Q: The target is a minor tail protein from Godonkavirus, possibly just one domain of it, and the binder is a 94-residue minibinder.

Target sequence: MIVELNRLDVRYVDDIIEMQGPRWYQDRDGDIWQTRLVDGNVQVRMIRQTGKWYSNDTPWHAISEWLDDSARHRRYAPYVVVRSLPEDTPEWLHTNFRKTIAYLQGE

Starting binder sequence: SSFLDIIKRMNEEDIDEFMEFSVNYLAADTAEEKKAVLEATIANAKSPVVREFAQKMYDLLFGGGGSENPAQDAADLARIMALVEDSFYYGAPQ

Predicted starting complex, target first:
């Protein structure tokens, strides 16, 4: 396997079909994708586009739904793993996490 | 202190920093990367409570012991981290 030397310490994929989960990816345009693993299958959704965050009810899609448009999605490569949350992270994500911690605190 | 005891001491600022740690830790693919996230959190987190959580986790997973009940600590950690992961993708528990 040949690894690009300028990418040795940065994790990325060149196509949506290579995405793994659960994690977040940022594409070349700065848009953010979220992935998860359901019964061994990767599901994906775009949760931020053109500076706007989508809502928590944004539907998830099987990664196979993207296979027919693969050349288009390579145009937005690289998809780089997000390791820290953006400053403008949406309130619904903070709310879900805070509710989870409150649940644990009440035990 | 148990992992749950540490969680119970978190205020809102601690919880926000714990969220950032959790995203970073869960995003790591290898044991080596996960270890690095813990080391960075122990060294750099502003929250003493988050540093304490990361330290306990590091000692359990990568350290030389020190836990009085490692099996219980591992079970507690697994449950906490599963709920944390769910919060990003499925919502909070009821």
């Amino acid at each position: 396997m040949i690894v690009e030397l300028n990418r040795l310490d940065v994790r990325y994929v060149d196509d949506i079909i290579e995405m793994q989960g659960p994690r977040w990816y940022q594409d070349r345009d700065g848009d953010i994708w979220q992935t998860r693993l359901v019964d061994g299958n990767v599901q994906v959704r775009m949760i931020r586009q053109t500076g706007k965050w989508y809502s928590n009810d944004t539907p998830w899609h099987a990664i196979s739904e993207w296979l027919d448009d693969s050349a288009r999605h390579r145009r937005y490569a690289p998809y780089v793993v997000v390791r820290s949350l953006p400053e403008d992270t949406p309130e619904w994500l903070h709310t879900n996490f805070r509710k989870t911690i409150a649940y644990l605190q009440g035990e | 202190s148990s992992f749950l005891d540490i969680i119970k001491r978190m205020n809102e600022e601690d919880i926000d920093e714990f969220m950032e740690f959790s995203v970073n830790y869960l995003a790591a693919d290898t044991a080596e990367e996960k270890k690095a996230v813990l080391e960075a959190t122990i060294a750099n987190a502003k929250s003493p409570v988050v540093r304490e959580f990361a330290q306990k986790m590091y000692d359990l997973l990568f350290g030389g012991g020190g836990s009085e009940n490692p099996a219980q600590d591992a079970a507690d950690l697994a449950r906490i981290m599963a709920l944390v992961e769910d919060s990003f993708y499925y919502g909070a528990p009821q």

How does the starting design sit?

A: The structures and binding changes described here all come from computation, with no measurement to confirm them. Binder Ile15, Phe18 and Met19 in helix 2, together with Leu83 and Phe88 in helix 5, cover a hydrophobic stretch of target helix that includes Phe97, Ile101 and Leu104. Binder Tyr89 lies against target Pro22, Gln34, Arg36 and Trp60, while binder Asp16, Asp29 and Glu33 form salt bridges with target arginines. This is the initial working design, against which a candidate is judged.

Q: Does a candidate with I15F and A27V outperform it?

A: No, it is predicted to bind far more weakly. Binder Ile15 rests on target Phe97, Arg98 and Ile101, and the backbone of Ala27, also in helix 2, hydrogen-bonds to target Arg11. With both enlarged, the binder has no reliable modelled placement. Crowding is plausible, but either substitution could be responsible.

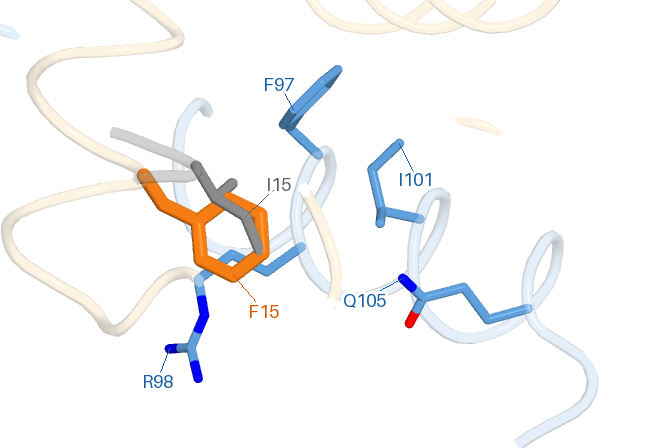
I15F near target Phe97, Arg98, Ile101 and Gln105, with the old side chain gray, the new one orange and target residues blue. Each close-up shows one of several predicted models, with close polar atoms joined by dashes; the text follows the consensus of the predictions, so the two can differ.

Q: Would you class K8R with L83T as enhancing, reducing or neutral for affinity?

A: Neutral, by prediction. In helix 1, arginine keeps the positive charge of Lys8 and its contacts with target Gln105 and the Glu107 backbone. In helix 5, the smaller Thr83 gives up target Tyr103 but retains Leu104. Neither substitution is kept.

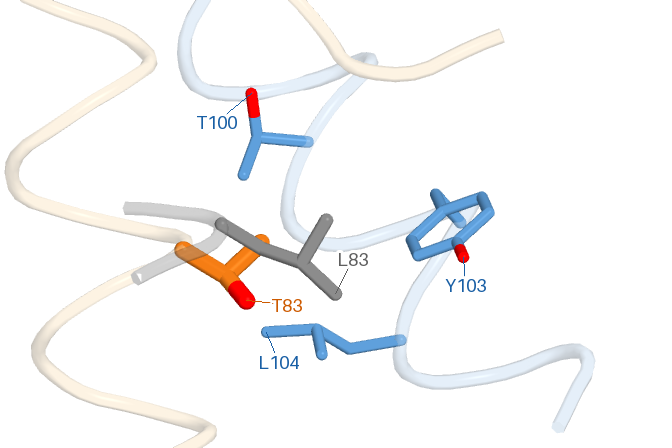
L83T beside target Thr100, Tyr103 and Leu104.

Q: Consider N24Q. Does it raise, lower or preserve binding?

A: It raises predicted binding greatly. Asn24 in helix 2 only grazes target Arg83, whereas glutamine, one carbon longer, settles against Ser84. Binder Glu20 and Val23 also gain contact with target Leu85 and Ser84, respectively, suggesting that the helix sits better along this loop. The candidate becomes the working design.

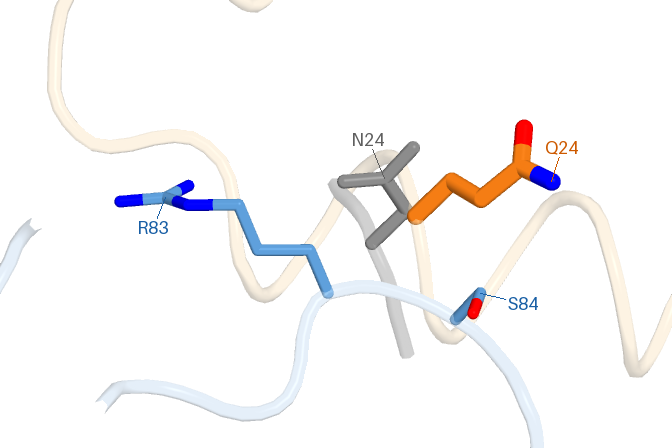
N24Q beside target Arg83 and Ser84.

Q: How does A27S rate: helps, hurts or neutral?

A: It hurts predicted binding badly. Ala27 now lies against target Arg83 and hydrogen-bonds to it through the backbone, and serine does both too. Binder Glu20 loses target Leu85, but the contacts hardly explain so large a drop. A hydroxyl may be poorly accommodated here, so alanine stays.

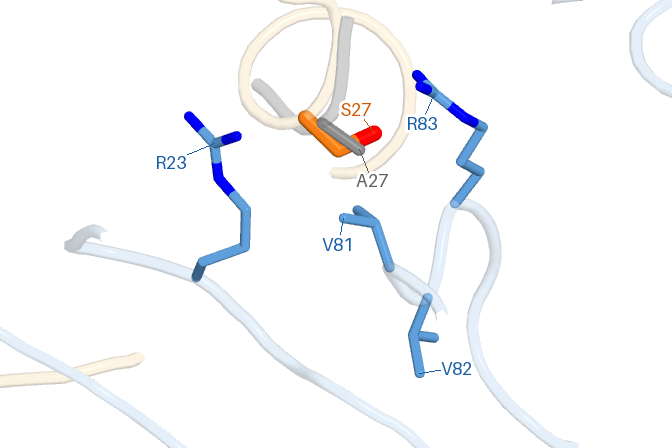
A27S near target Arg23, Val81, Val82 and Arg83.

Q: Does L26D make this a weaker binder?

A: Yes, weaker in the prediction. Leu26 in helix 2 only brushes target Arg23, and aspartate finds no lasting partner despite that arginine's opposite charge. With so little direct contact at stake, the cost may come from disturbing the binder's own helix or packing. Leucine stays.

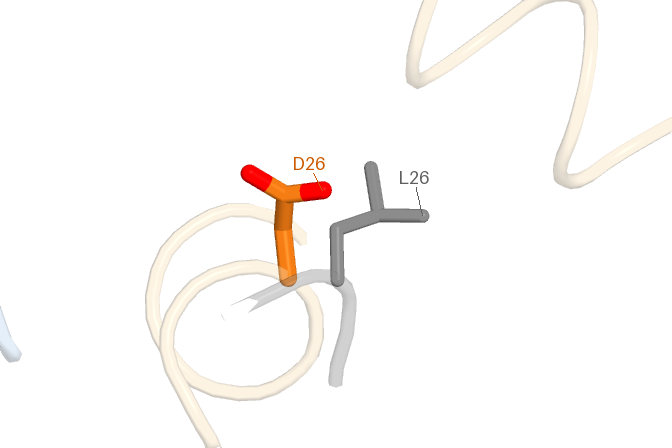
L26D, with no target residue near enough to be drawn.

Q: How does predicted affinity change with L83A?

A: It holds steady. Binder Leu83 covers target Tyr103 and Leu104, while alanine scarcely reaches Thr100 and Leu104. Along with the threonine candidate, this suggests that a large side chain is dispensable here. The working design keeps leucine.

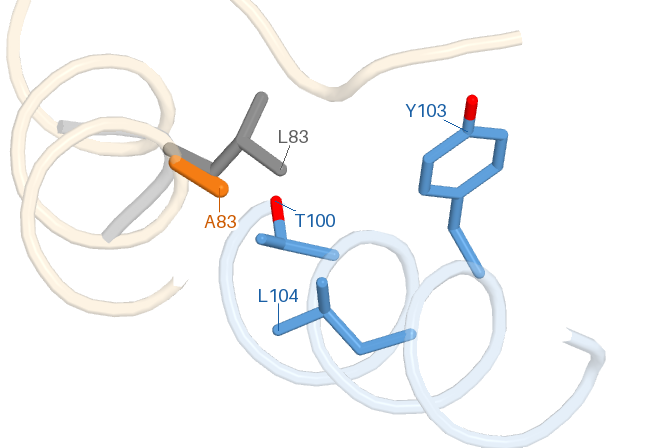
L83A beside target Thr100, Tyr103 and Leu104.

Q: Does a candidate with I7L and V84A outperform the working design?

A: Yes, it is predicted to bind better. In helix 1, Leu7 keeps the backbone hydrogen bond to target Gln105 and adds hydrophobic contact with Ile101 and Leu104. In helix 5, trimming Val84 to alanine largely gives up target Phe97. Leucine's different branching may fit the target helix better, but neither substitution is tested alone. Both are carried forward.

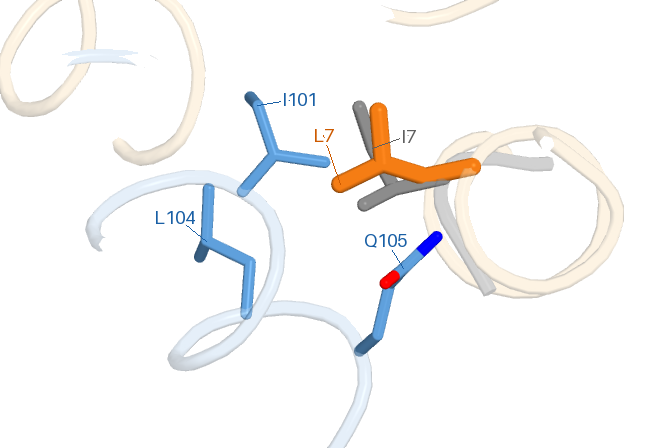
I7L beside target Ile101, Leu104 and Gln105.

Q: How would you classify Q24N?

A: As strongly affinity-reducing, by prediction. In this working design Gln24 reaches target Val3 and Leu5, whereas the shorter asparagine only skims Arg83 and Ser84. Binder Glu20 also loses target Leu85, and binder Tyr89 loses Arg36. Glutamine's reach appears to matter in this setting, and it stays.

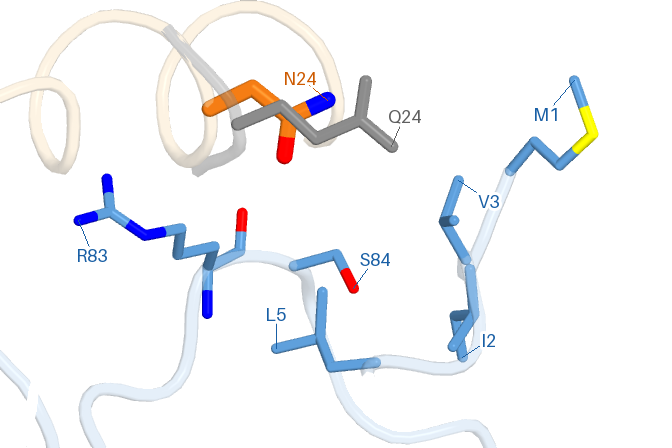
Q24N near target Val3, Leu5, Arg83 and Ser84.

Q: Consider Y89E. What happens to binding?

A: Predicted binding drops sharply. Tyr89 in helix 5 nestles among target Pro22, Arg23, Trp24, Gln34 and Arg36, with a hydrogen bond to Trp24. Glutamate instead makes hydrogen bonds to Asn56 and, through its backbone, Gln34. These apparently cannot replace the broad surface of a ring, so tyrosine stays.

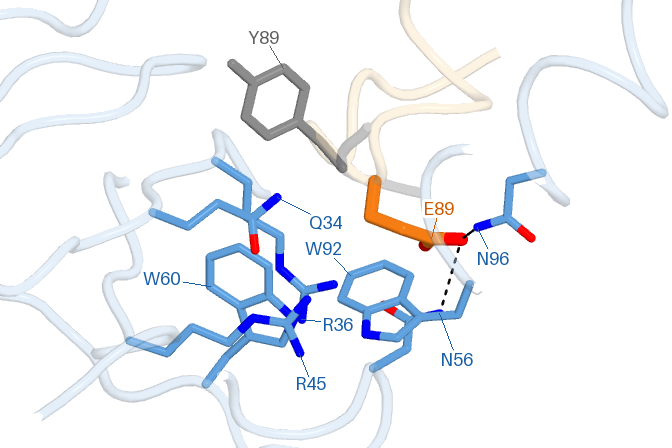
Y89E near target Gln34, Arg36, Asn56 and Trp60.

Q: Does S22G help, hurt or make no difference?

A: It hurts substantially in the prediction. Ser22 in helix 2 touches target Phe97, and glycine loses that contact, while binder Leu7 loses target Ile101. Glycine also tends to destabilize helices, which may add to the cost. Serine is retained.

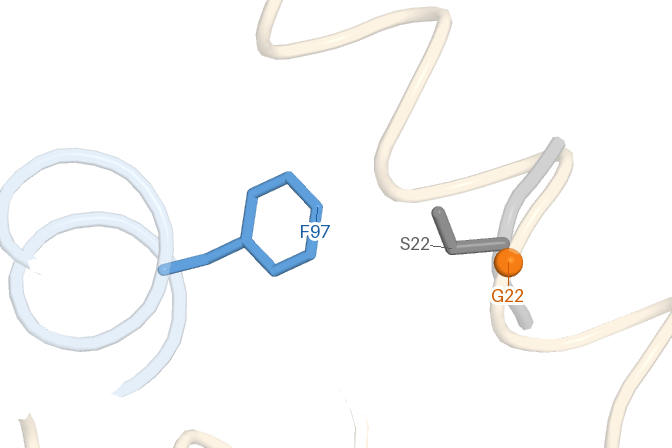
S22G beside target Phe97.

Q: Does Q24A weaken binding?

A: Yes, predicted binding is weaker. Alanine gives up the contacts of Gln24 with target Val3 and Leu5 and hardly reaches Arg83. The loss is smaller than with asparagine, so length is not the whole story, and alanine's preference for helices may soften it. Glutamine stays.

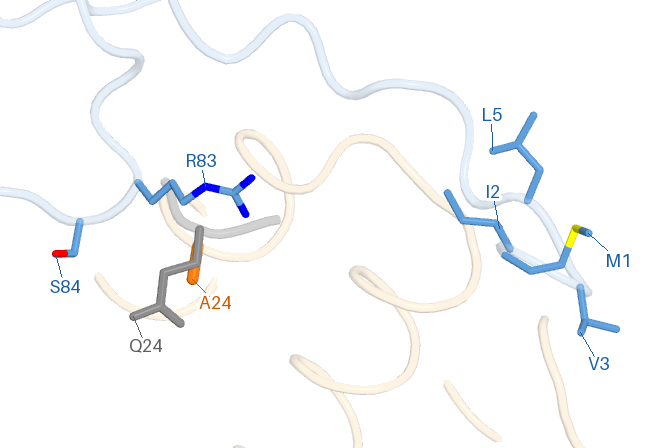
Q24A near target Val3, Leu5, Arg83 and Ser84.

Q: What change in predicted affinity follows Q24L with E85K?

A: It falls steeply. Leu24 touches target Leu5, Arg83 and Ser84 but loses Val3 and has no amide for hydrogen bonding. Lys85 in helix 5 keeps the contact of Glu85 with target Pro22, yet reverses its charge near an arginine-rich surface. Either change could be costly, and neither is kept.

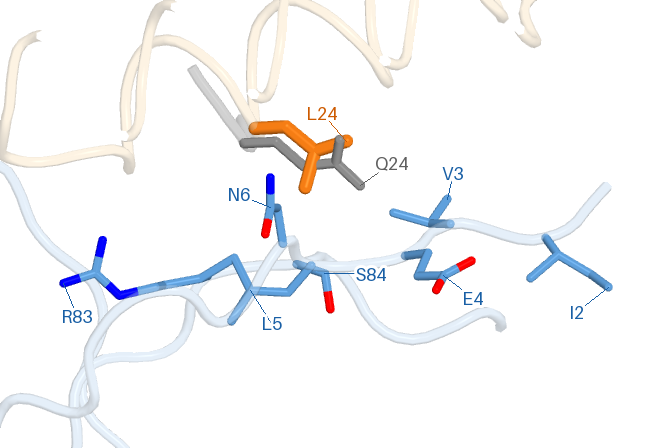
Q24L near target Val3, Leu5, Arg83 and Ser84.

Q: Does a V23F candidate outperform the working design?

A: Yes, its predicted binding is stronger. Val23 in helix 2 touches target Ser84 and Leu85, and phenylalanine extends that contact to Trp24, Val82 and Arg83. The ring seems to fill space that valine leaves open. Binder Gln24 also gains a hydrogen bond to target Ser84, although binder Tyr89 loses its bond to Trp24. Phe23 joins the working design.

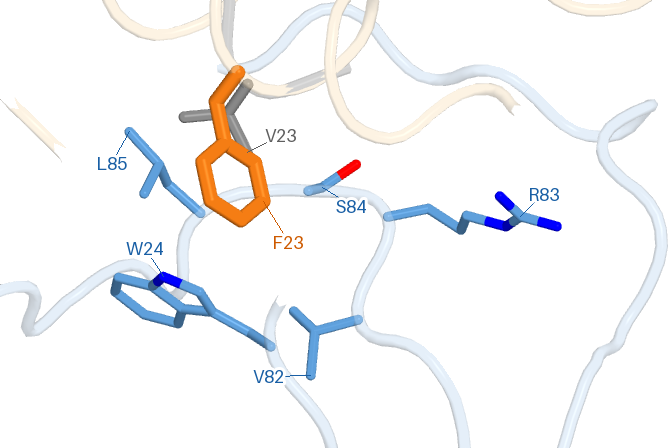
V23F among target Trp24, Val82, Arg83, Ser84 and Leu85.

Q: Is L4K with A84I enhancing, reducing or neutral?

A: Neutral for predicted affinity. Leu4 in helix 1 now scarcely meets the target, and lysine adds a salt bridge to target Glu107. Ile84 covers target Phe97 and Ile101, which alanine largely misses. The added contacts bring no net gain, perhaps because exposed salt bridges contribute little and added bulk can disturb neighbors. Neither substitution is adopted.

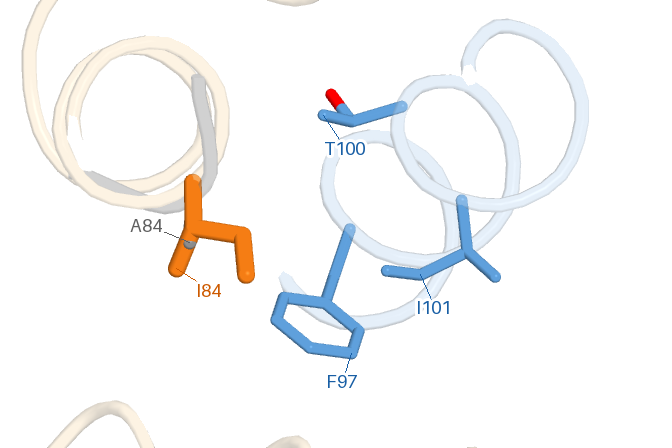
A84I beside target Phe97, Thr100 and Ile101.

Q: Consider E17Y. Is binding raised, lowered or preserved?

A: Preserved, according to the prediction. Glu17 in helix 2 only brushes target Met1, and tyrosine makes no consistent contact. A ring seems to offer little without a surface to rest on. Glutamate stays.

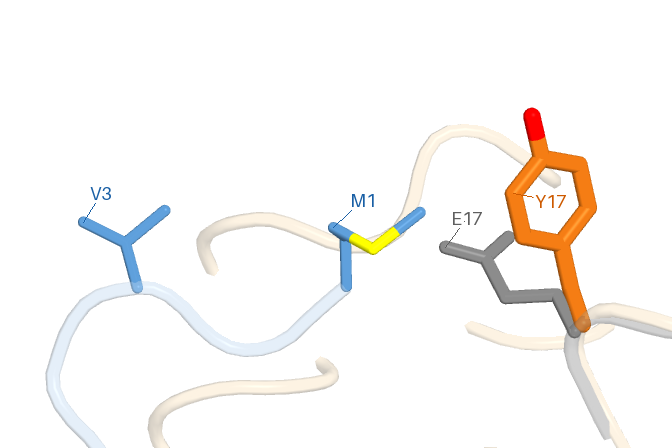
E17Y near target Met1 and Val3.

Q: How do I15V and E20D rate together?

A: They are predicted to be neutral. Both shorten helix 2 side chains. Val15 still meets target Phe97, Arg98 and Ile101, while Asp20 loses the packing and hydrogen bond that Glu20 makes with target Ile2. That contact near the target's chain end appears dispensable. The working design is unchanged.

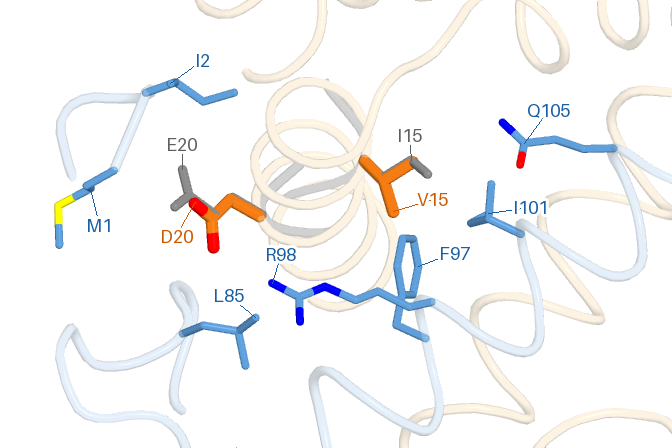
I15V and E20D near target Ile2, Leu85, Phe97, Arg98 and Ile101.

Q: With Phe23 in place, does Q24N make a weaker binder?

A: No, predicted binding is about the same. Gln24 hydrogen-bonds to target Ser84 and the Val3 backbone, whereas asparagine bonds to the Leu85 backbone. This substitution is very costly alongside Val23, so Phe23 may secure the loop well enough to make position 24 less critical. Glutamine is retained.

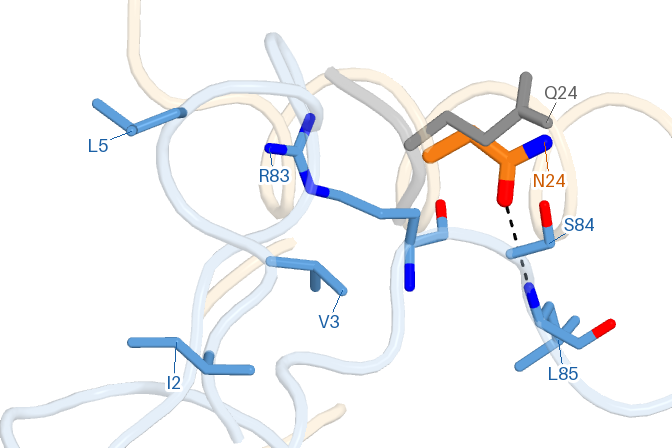
Q24N near target Val3, Ser84 and Leu85.

Q: What does Y89F do to predicted affinity?

A: It leaves it essentially level. Phenylalanine keeps target Pro22, Arg23 and Trp24, although it loses Gln34 and Arg36. Set beside the glutamate result, this suggests that the ring matters more than the hydroxyl. Tyrosine stays.

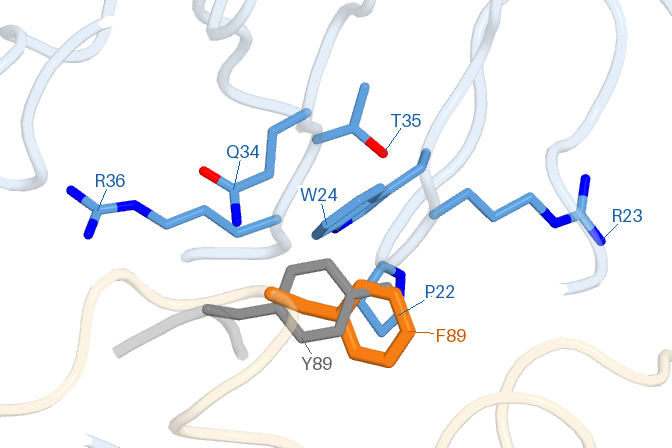
Y89F near target Pro22, Arg23, Trp24, Gln34 and Arg36.

Q: Which design comes out best overall?

A: The one carrying I7L, V23F, N24Q and V84A. It is predicted to bind far better than the starting design, with a confidently modelled interface.

Final binder sequence: SSFLDILKRMNEEDIDEFMEFSFQYLAADTAEEKKAVLEATIANAKSPVVREFAQKMYDLLFGGGGSENPAQDAADLARIMALAEDSFYYGAPQ

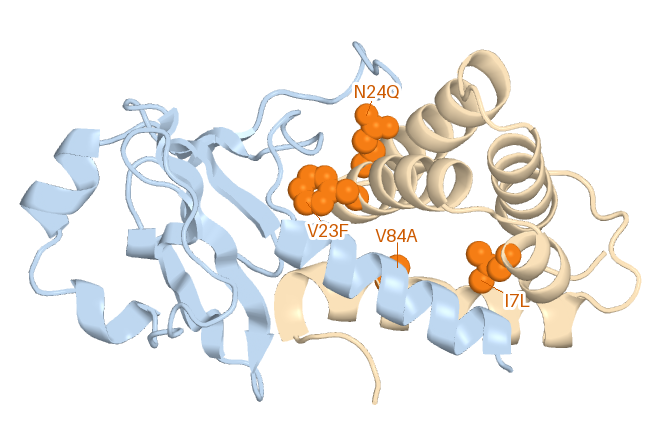
The whole final complex, with the target pale blue, the binder pale orange and side chains that differ from the start as orange spheres.

Q: What does this target want from a binder?

A: The predictions favor hydrophobic cover of the target helix bearing Phe97, Ile101 and Leu104, supplied by binder Leu7, Ile15, Phe18, Met19 and Phe88, with Ser22 alongside. Leu7 is supported only in combination with Ala84. At the target loop from Val82 to Leu85, they favor an aromatic ring at binder position 23, alanine at 27 and glutamine at 24, though asparagine serves about as well once Phe23 is present. Binder position 89 suits tyrosine or phenylalanine against target Pro22, Arg23 and Trp24. Binder Asp16, Asp29 and Glu33 complement target arginines, although no candidate tests them.

The predictions disfavor glycine at binder position 22, aspartate at 26, serine at 27 and glutamate at 89, as well as alanine or asparagine at 24 alongside Val23. They also disfavor I15F with A27V, and Q24L with E85K, as pairs. Binder positions 17 and 83 appear tolerant, and extra contacts alone do not ensure better predicted binding.